# A minibinder against a Bacteroides GIY-YIG protein

The target was a GIY-YIG domain-containing protein from Bacteroides, possibly a single domain of it. Its site combined a largely hydrophobic helical surface with neighbouring loops rich in charged residues.

Target sequence: MFEFIKKYSNGSFSFGIEDNLKAKCMEIQYENIDKCCGVYIVYGYPKDKGDKEIVYIGSSGHFEDNRPIPRKGGLRRRLYGRQKDDLSGELVFRSILWPRLMKRDSIHKLEICWYDTGKEHNPLIVEFCLILTHIICRKRLPVWNNELKLDGRSKNDFEQFVKEQNITSLITAINQ

Starting binder, 65 residues in three helices: MDPEKIEKLFSNPDLKQVFAELIKLALAIFDSKKSDEEEEKEEKEAQREFNEKLKKLIEILEKEE

A model of the two together, with the target as the first chain:
């Protein structure tokens, strides 16, 4: 489903409810992890079933004038930072939010896969393509994604990216 | 996903139209420069409309199951 992101420098780690999320993120050895833009996919492992499911798709950073603008602390800090809590509407540290959502949804383990989108591709466009592909293929948002916020600060390259990366599901849907 | 399944899914004219409108809104938002207050207001309205269309798209997709 996500062949088009396999080319990026990437890695993953596991997170259980009792784990220290920040400590897991600090173990990441990738040299650019503190200064890159990118995307990440969170897989959840249900307690009572074998197959993992995508529960969240996110990104860090954006482009301005064809240049990557990383967030403070890059992908690493993004992964242990704050995320909007759908119930309260407030920003909550993922170290609190993710265990809460895991308990609600009967998930015992997460697998977090991160991807450095480098200087060539806007992480917001890559994230958009990941979410659209998931919606078309799974007929819903990931369970922890509530909405999709788009950003006009970035140079628009969506259609070019879809064609150049040969994202077959999106090409097929757009051509309908 | 199988291209043939995607083609069959998008044979539904309501889904086809909502998806096309969603993409058009996304492209308009991506092209926004936020250069003044009027453009910022227009982008916020387009963002709200985009999320409404996204919700509608998902509702149609869920019914196709």
């Amino acid at each position: 489903m996500f062949e088009f992101i396999k080319k990026y420098s990437n890695g993953s780690f596991s997170f259980g409810i009792e784990d220290n999320l920040k400590a897991k993120c600090m173990e990441i050895q990738y040299e650019n992890i503190d200064k890159c833009c990118g995307v990440y996919i969170v897989y959840g492992y249900p307690k009572d079933k074998g197959d993992k499911e995508i529960v969240y798709i996110g990104s860090s950073g954006h482009f301005e004038d064809n240049r990557p603008i990383p967030r403070k602390g890059g992908l690493r800090r993004r992964l242990y930072g704050r995320q909007k809590d759908d119930l309260s509407g407030e920003l909550v540290f993922r170290s609190i939010l993710w265990p809460r959502l895991m308990k609600r949804d009967s998930i015992h383990k997460l697998e977090i896969c991160w991807y450095d989108t480098g200087k060539e591709h806007n992480p917001l466009i890559v994230e958009f393509c990941l979410i659209l592909t998931h919606i078309i293929c799974r007929k819903r948002l990931p369970v922890w994604n509530n909405e999709l916020k788009l950003d006009g600060r970035s140079k628009n390259d969506f259609e070019q990216f879809v064609k150049e990366q040969n994202i077959t599901s999106l090409i097929t849907a757009i051509n309908q | 996903m199988d291209p043939e399944k995607i083609e069959k899914l998008f044979s539904n004219p309501d889904l086809k139209q909502v998806f096309a409108e969603l993409i058009k809104l996304a492209l308009a938002i991506f092209d926004s420069k936020k250069s003044d207050e009027e453009e910022e207001k227009e982008e916020k309205e387009a963002q709200r409309e985009f999320n409404e269309k996204l919700k509608k798209l998902i509702e149609i997709l869920e019914k196709e199951e």

All structures and binding effects here are model predictions, not experimental findings.

The target's helices presented I125, F128, L132, I135, I136, F158, L170 and A173, bordered by a loop from E147 to S154 and another holding K139, R140 and L141. Residue numbers above 100 belong to the target, and the rest to the binder. Each mutant was built on and compared with the reference, the best design up to that point.

## The tip of helix 3 and the aromatic centre

The interface after E64L was plausibly more stable in the model. Near the end of binder helix 3, E64 had only grazed target K139, and leucine found no consistent partner. Farther away, the backbone of binder F30 gained hydrogen bonds to the backbone of target R153, S154 and K155. Any benefit therefore seemed indirect. E64L was kept in the new reference.

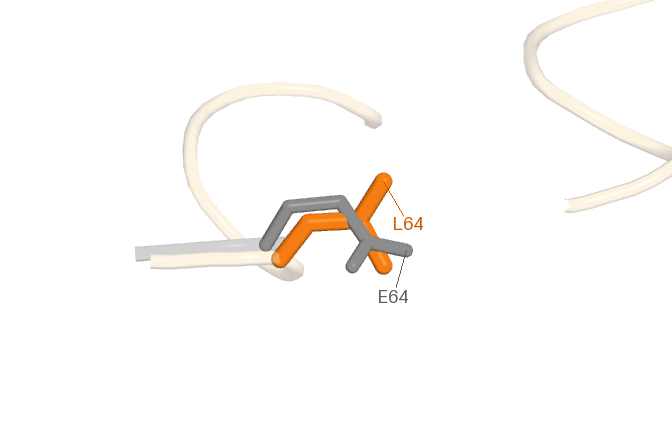
E64L, with no target residue near enough to draw; close-ups show the old side chain in gray, the new one in orange and target residues in blue. These views use one predicted model apiece and draw its polar contacts as dashes; the text goes by what most predictions agree on, which may be fewer bonds.

Predicted affinity after F30M stood about level with that of the reference. F30, on helix 2, had nestled among target I125, F128, L150, S154, K155 and F158. Methionine kept the backbone hydrogen bonds and most of these neighbours but lost I125 and L150, while binder A26 lost F128. A flexible hydrophobic chain apparently sufficed in this setting. The reference retained F30.

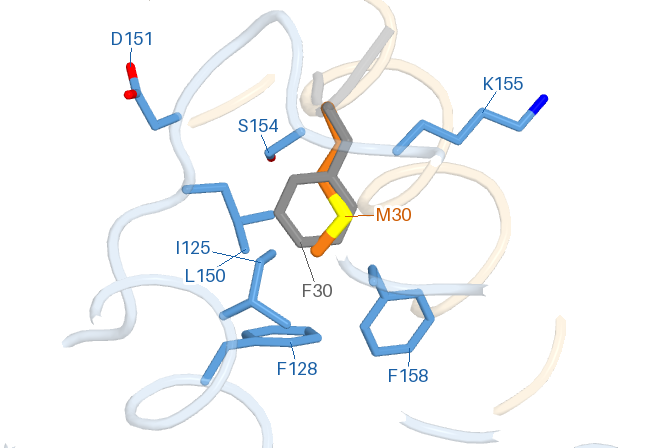
F30M among target I125, F128, L150, S154, K155 and F158.

F50E was predicted to weaken binding severely. F50, on helix 3, had rested against target F128, L148 and L150, whereas the mutant could not be placed reliably on the target. Glutamate probably both removed a broad nonpolar surface and brought a charge into a greasy patch.

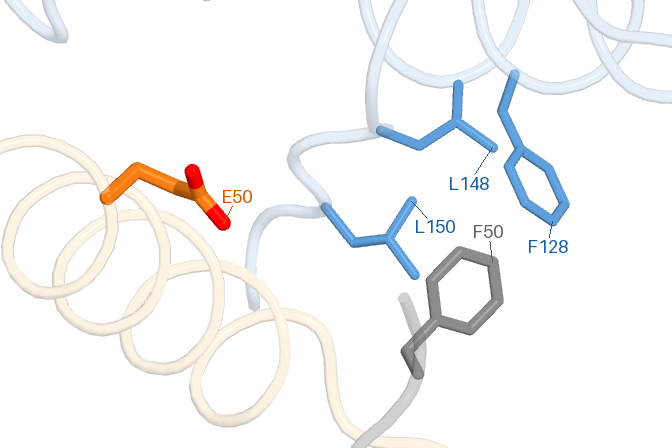
F50E, overlaid on the reference pose, with target F128, L148 and L150.

## The end of helix 2 and the loop-facing side of helix 3

The takeaway for D31E was that predicted binding held roughly steady. D31, on helix 2, had leaned on target K155, while the longer glutamate made no lasting contact. Binder F10 gained target I136, and F30 lost its backbone hydrogen bonds, which suggested that those bonds alone did not explain the earlier gain from E64L. D31 stayed.

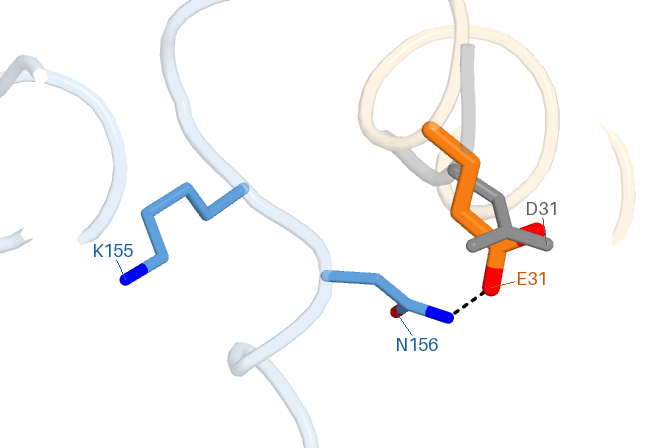
D31E beside target K155 and N156.

In the predictions, D31Y appeared to compromise binding heavily. Tyrosine lay against target N156 instead of K155. Binder I23 gained F158, but K34 came near the like-charged R153, and binder I6, E7 and F19 lost A173, Q176 and I136, respectively. Since glutamate had been tolerated, the ring's bulk or the missing negative charge may have shifted the binder unfavourably.

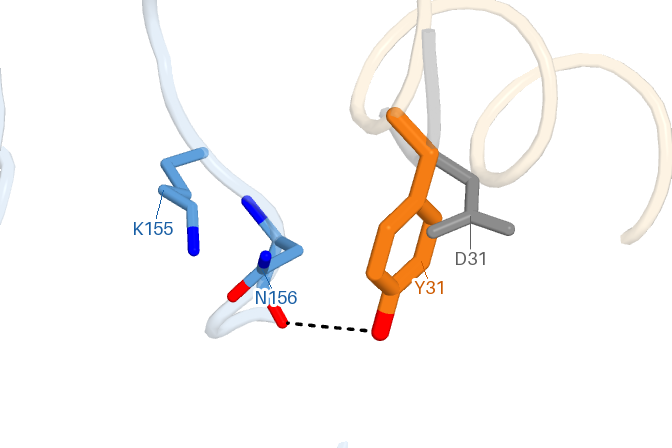
D31Y beside target K155 and N156.

The modelled interface after Q47Y was plausibly far less stable. Q47, on helix 3, had hydrogen-bonded to the backbone of target L148 and L150 and touched K149. With tyrosine, no dependable binding arrangement emerged. An amide suits exposed backbone, and a large, rigid ring probably could not reproduce its geometry.

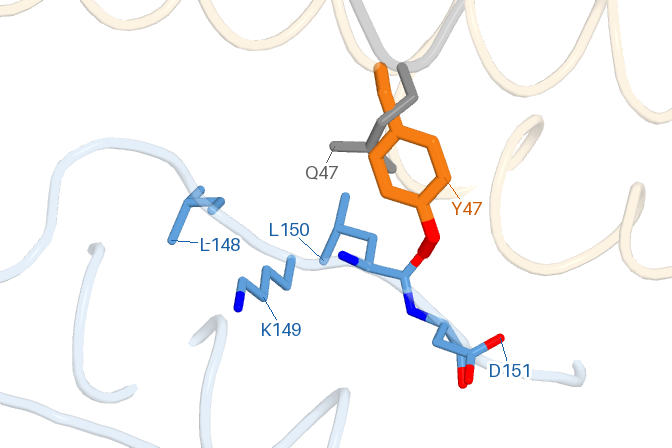
Q47Y next to target L148, K149, L150 and D151.

Predicted affinity after Q47G fell far below that of the reference, and the binder's position was again uncertain. Glycine removed the amide that had held the backbone of target L148 and L150, and it also tends to destabilise helices. Crowding alone therefore seemed unable to explain this position's sensitivity.

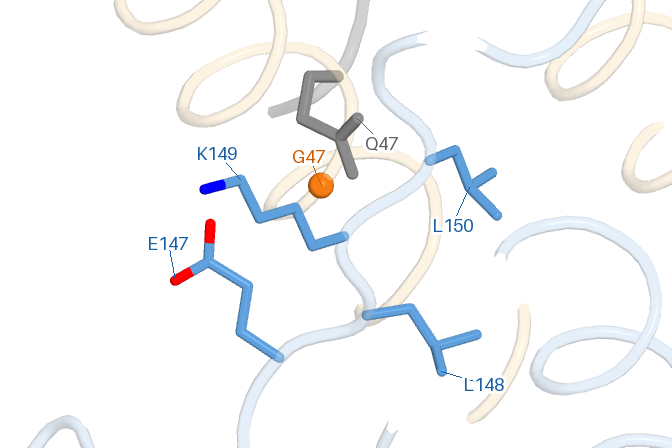
Q47G next to target E147, L148, K149 and L150.

## The flanks of the interface

E65W sharply weakened predicted binding. In the reference, the binder's terminal E65 had formed a salt bridge with target R140, whereas tryptophan lay against K139. An acid complements this basic loop, and nonpolar contact with a lysine was probably a poor exchange.

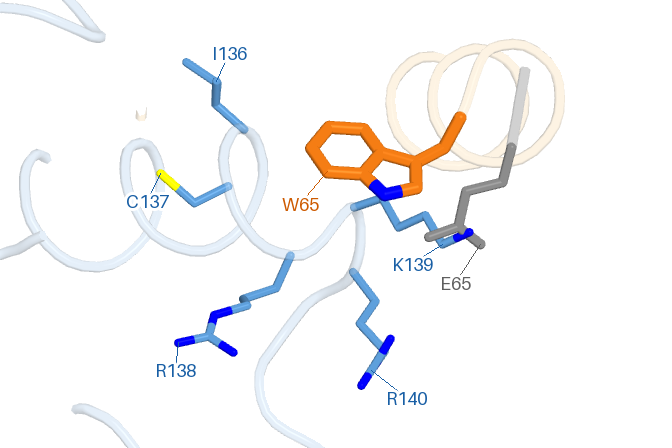
E65W near target I136, C137, R138, K139 and R140.

For L54I, the takeaway was a steep deterioration in predicted binding. L54, on helix 3, had contacted target L141 and L148, but isoleucine met I135 instead. Binder F19 and I23 gained L170 and F158, while I6 lost T172 and A173 and E7 lost Q176. Leucine and isoleucine are equal in size, so their different shapes may have reseated the binder at the expense of helix 1.

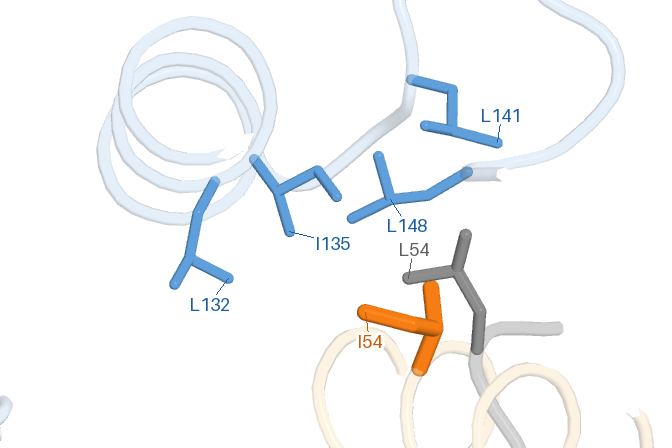
L54I among target L132, I135, L141 and L148.

F10Y appeared to compromise modelled binding severely. F10, on helix 1, had sat against target A173 and Q176, and the mutant yielded no trustworthy placement. Tyrosine adds only a hydroxyl, which may have lacked either room or a hydrogen-bonding partner.

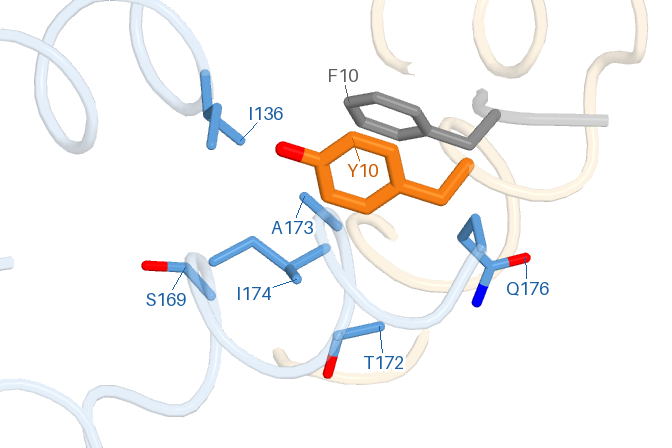
F10Y, overlaid on the reference pose, near target I136, S169, A173 and Q176.

## Around target F128 and the L148–L150 backbone

After Q47F, the predicted interface was plausibly much less stable, with no well-defined bound position. Phenylalanine's side chain could offer none of the hydrogen bonds that Q47 had made to the backbone of target L148 and L150. Together with tyrosine and glycine, it pointed to a need for a well-placed polar group.

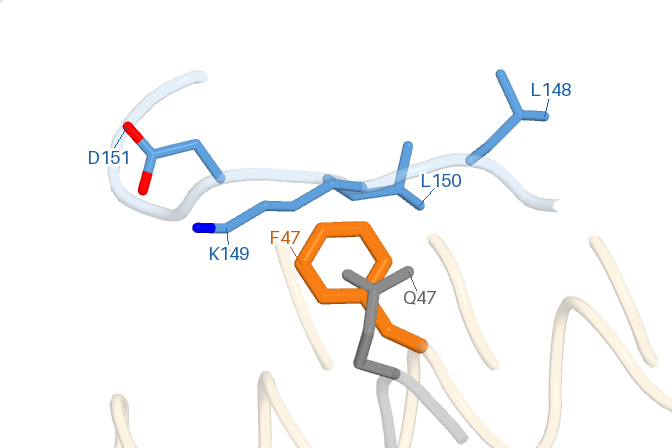
Q47F, overlaid on the reference pose, with target L148, K149, L150 and D151.

Computed affinity after L22Y stood below that of the reference. L22, on helix 2, had just brushed target L132. Tyrosine engaged both F128 and L132, and binder F10 and I23 gained I136 and F158. These added contacts did not explain the decline, though burying a hydroxyl among hydrophobic residues may have carried a cost.

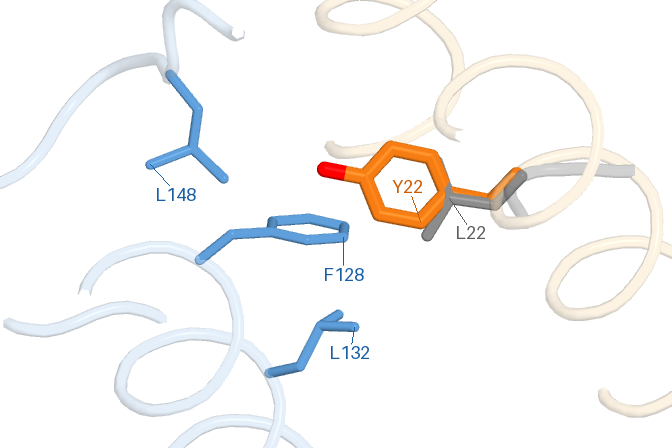
L22Y near target F128, L132 and L148.

F30I was predicted to weaken binding drastically. F30 had reached target I125, F128, L150 and F158 while its backbone bonded to R153–K155, but the isoleucine mutant could not be positioned with any certainty. Given the earlier tolerance of methionine, a shorter side chain branched near the backbone probably had the wrong shape for this pocket.

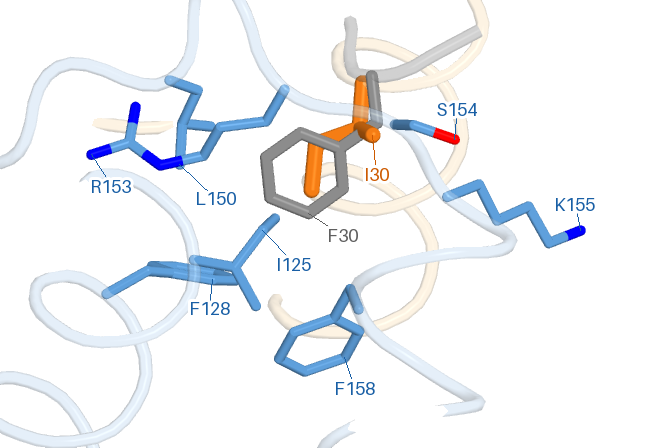
F30I among target I125, F128, L150, R153, S154, K155 and F158.

The takeaway for Q47N was that predicted binding improved. The shorter amide kept the hydrogen bond to the backbone of target L150 and also nestled against that residue, giving up the L148 bond and the K149 contact. Binder L54 also lost L141. Unlike tyrosine, glycine and phenylalanine, asparagine preserved the amide, and its shorter reach may have fitted the loop more snugly. Q47N joined E64L in the reference.

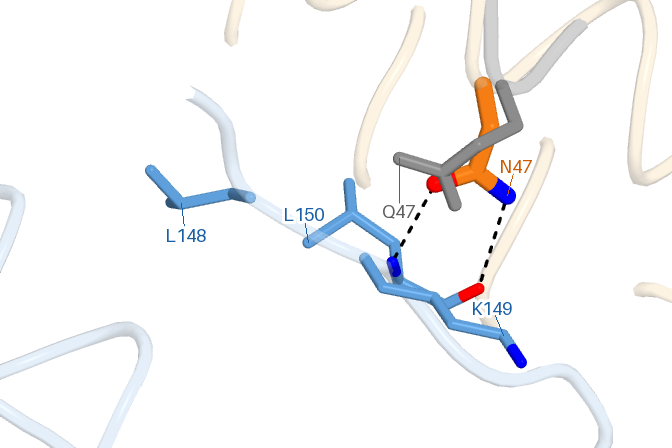
Q47N beside target L148, K149 and L150.

## Charges at the rim

E7K appeared roughly neutral in the predictions. On helix 1, E7 had contacted target T172, and lysine reached both T172 and Q176. Binder I6 gained I136, while L61 lost I135. Neither residue at position 7 formed a salt bridge, which may explain why reversing the charge mattered little. E7 was retained.

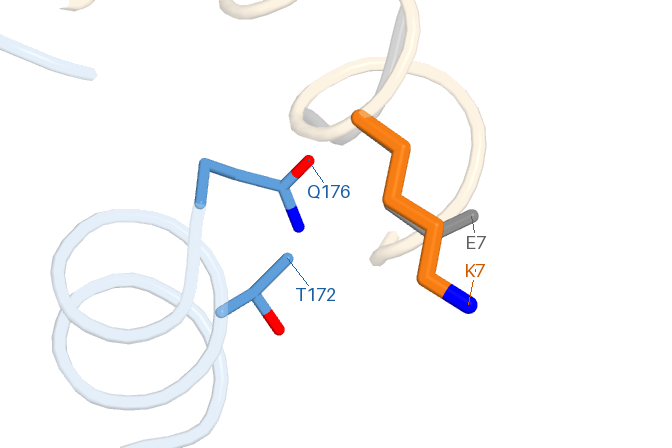
E7K beside target T172 and Q176.

The modelled interface after K34E was plausibly about as stable as before. K34, in the loop after helix 2, had formed a salt bridge with target D151 and touched G152. Glutamate kept neither contact, and binder F19 lost I136. The bridge probably contributed little, as is common for ion pairs exposed to water. The reference was unchanged.

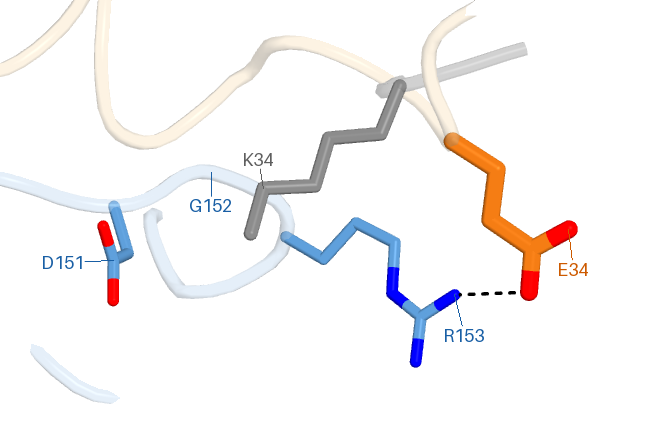
K34E near target D151, G152 and R153.

## The hydrophobic face of helices 2 and 3

Predicted affinity after L54T rose above that of the reference. By this stage L54 rested on target I135, and threonine only skimmed I135 and L148. Binder F10 gained S169 and F19 gained S169 and L170, while P3 lost T168 and I6 lost S169 and T172. The smaller side chain may have let the binder settle differently. Threonine branches as isoleucine does, so branching alone could not explain the L54I result, although that mutant had also lacked Q47N. L54T was carried forward.

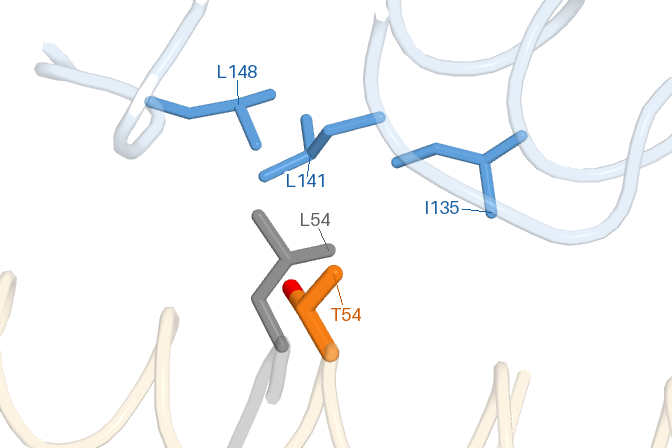
L54T among target I135, L141 and L148.

F30M, now made alongside Q47N and L54T, greatly weakened predicted binding. Methionine kept the backbone hydrogen bonds and its contacts with target S154, K155 and F158, but this time lost F128 as well as I125 and L150. The contacts that binder F10 and F19 had just gained disappeared, while I6 returned to S169 and T172 and F10 met A173. The reseated binder seemed to depend more on the full aromatic ring, so F30 stayed.

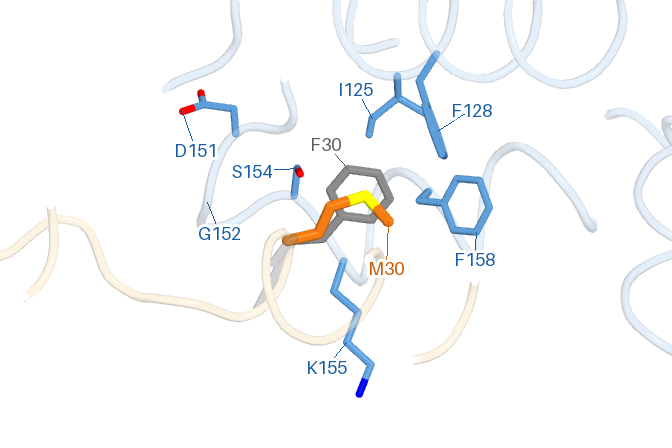
F30M among target I125, F128, S154, K155 and F158.

## The complex and its requirements

The best design combined Q47N, L54T and E64L. It had a confidently modelled interface and was predicted to bind far better than the starting binder.

Final sequence: MDPEKIEKLFSNPDLKQVFAELIKLALAIFDSKKSDEEEEKEEKEANREFNEKTKKLIEILEKLE

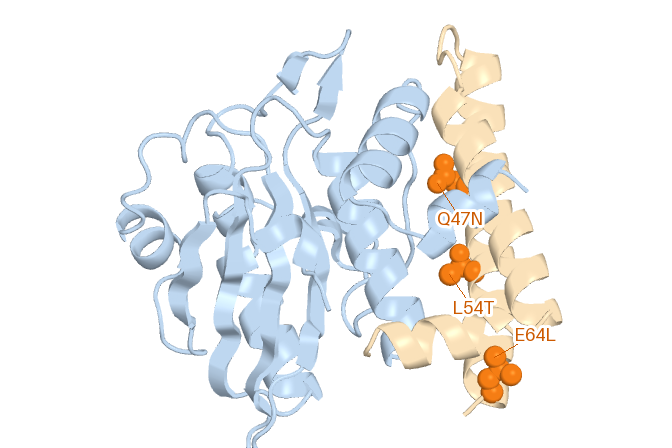
The whole final complex, with the target in pale blue, the binder in pale orange and the side chains changed from the start as orange spheres.

The predictions favoured a hydrophobic centre built on phenylalanines: binder F30 against target I125, F128, L150 and F158, F50 against F128, L148 and L150, and F10 beside I136. Binder F19, I23 and L27 extended this surface, though they were never varied. At the target's L150 backbone, position 47 did best with an amide, preferably asparagine. Threonine was favoured at 54, leucine at 64 for reasons the contacts left unclear, and glutamate over tryptophan at 65, beside the basic K139–R140 loop.

Charge could be reversed at 7 or 34 with little predicted effect, and either acid served at 31. The predictions argued against a charge at 50, tyrosine at 10, 22 or 31, aromatics or glycine at 47, and isoleucine at 30 or 54. Methionine at 30 was tolerated in only one background, and extra contacts did not by themselves bring better predicted binding.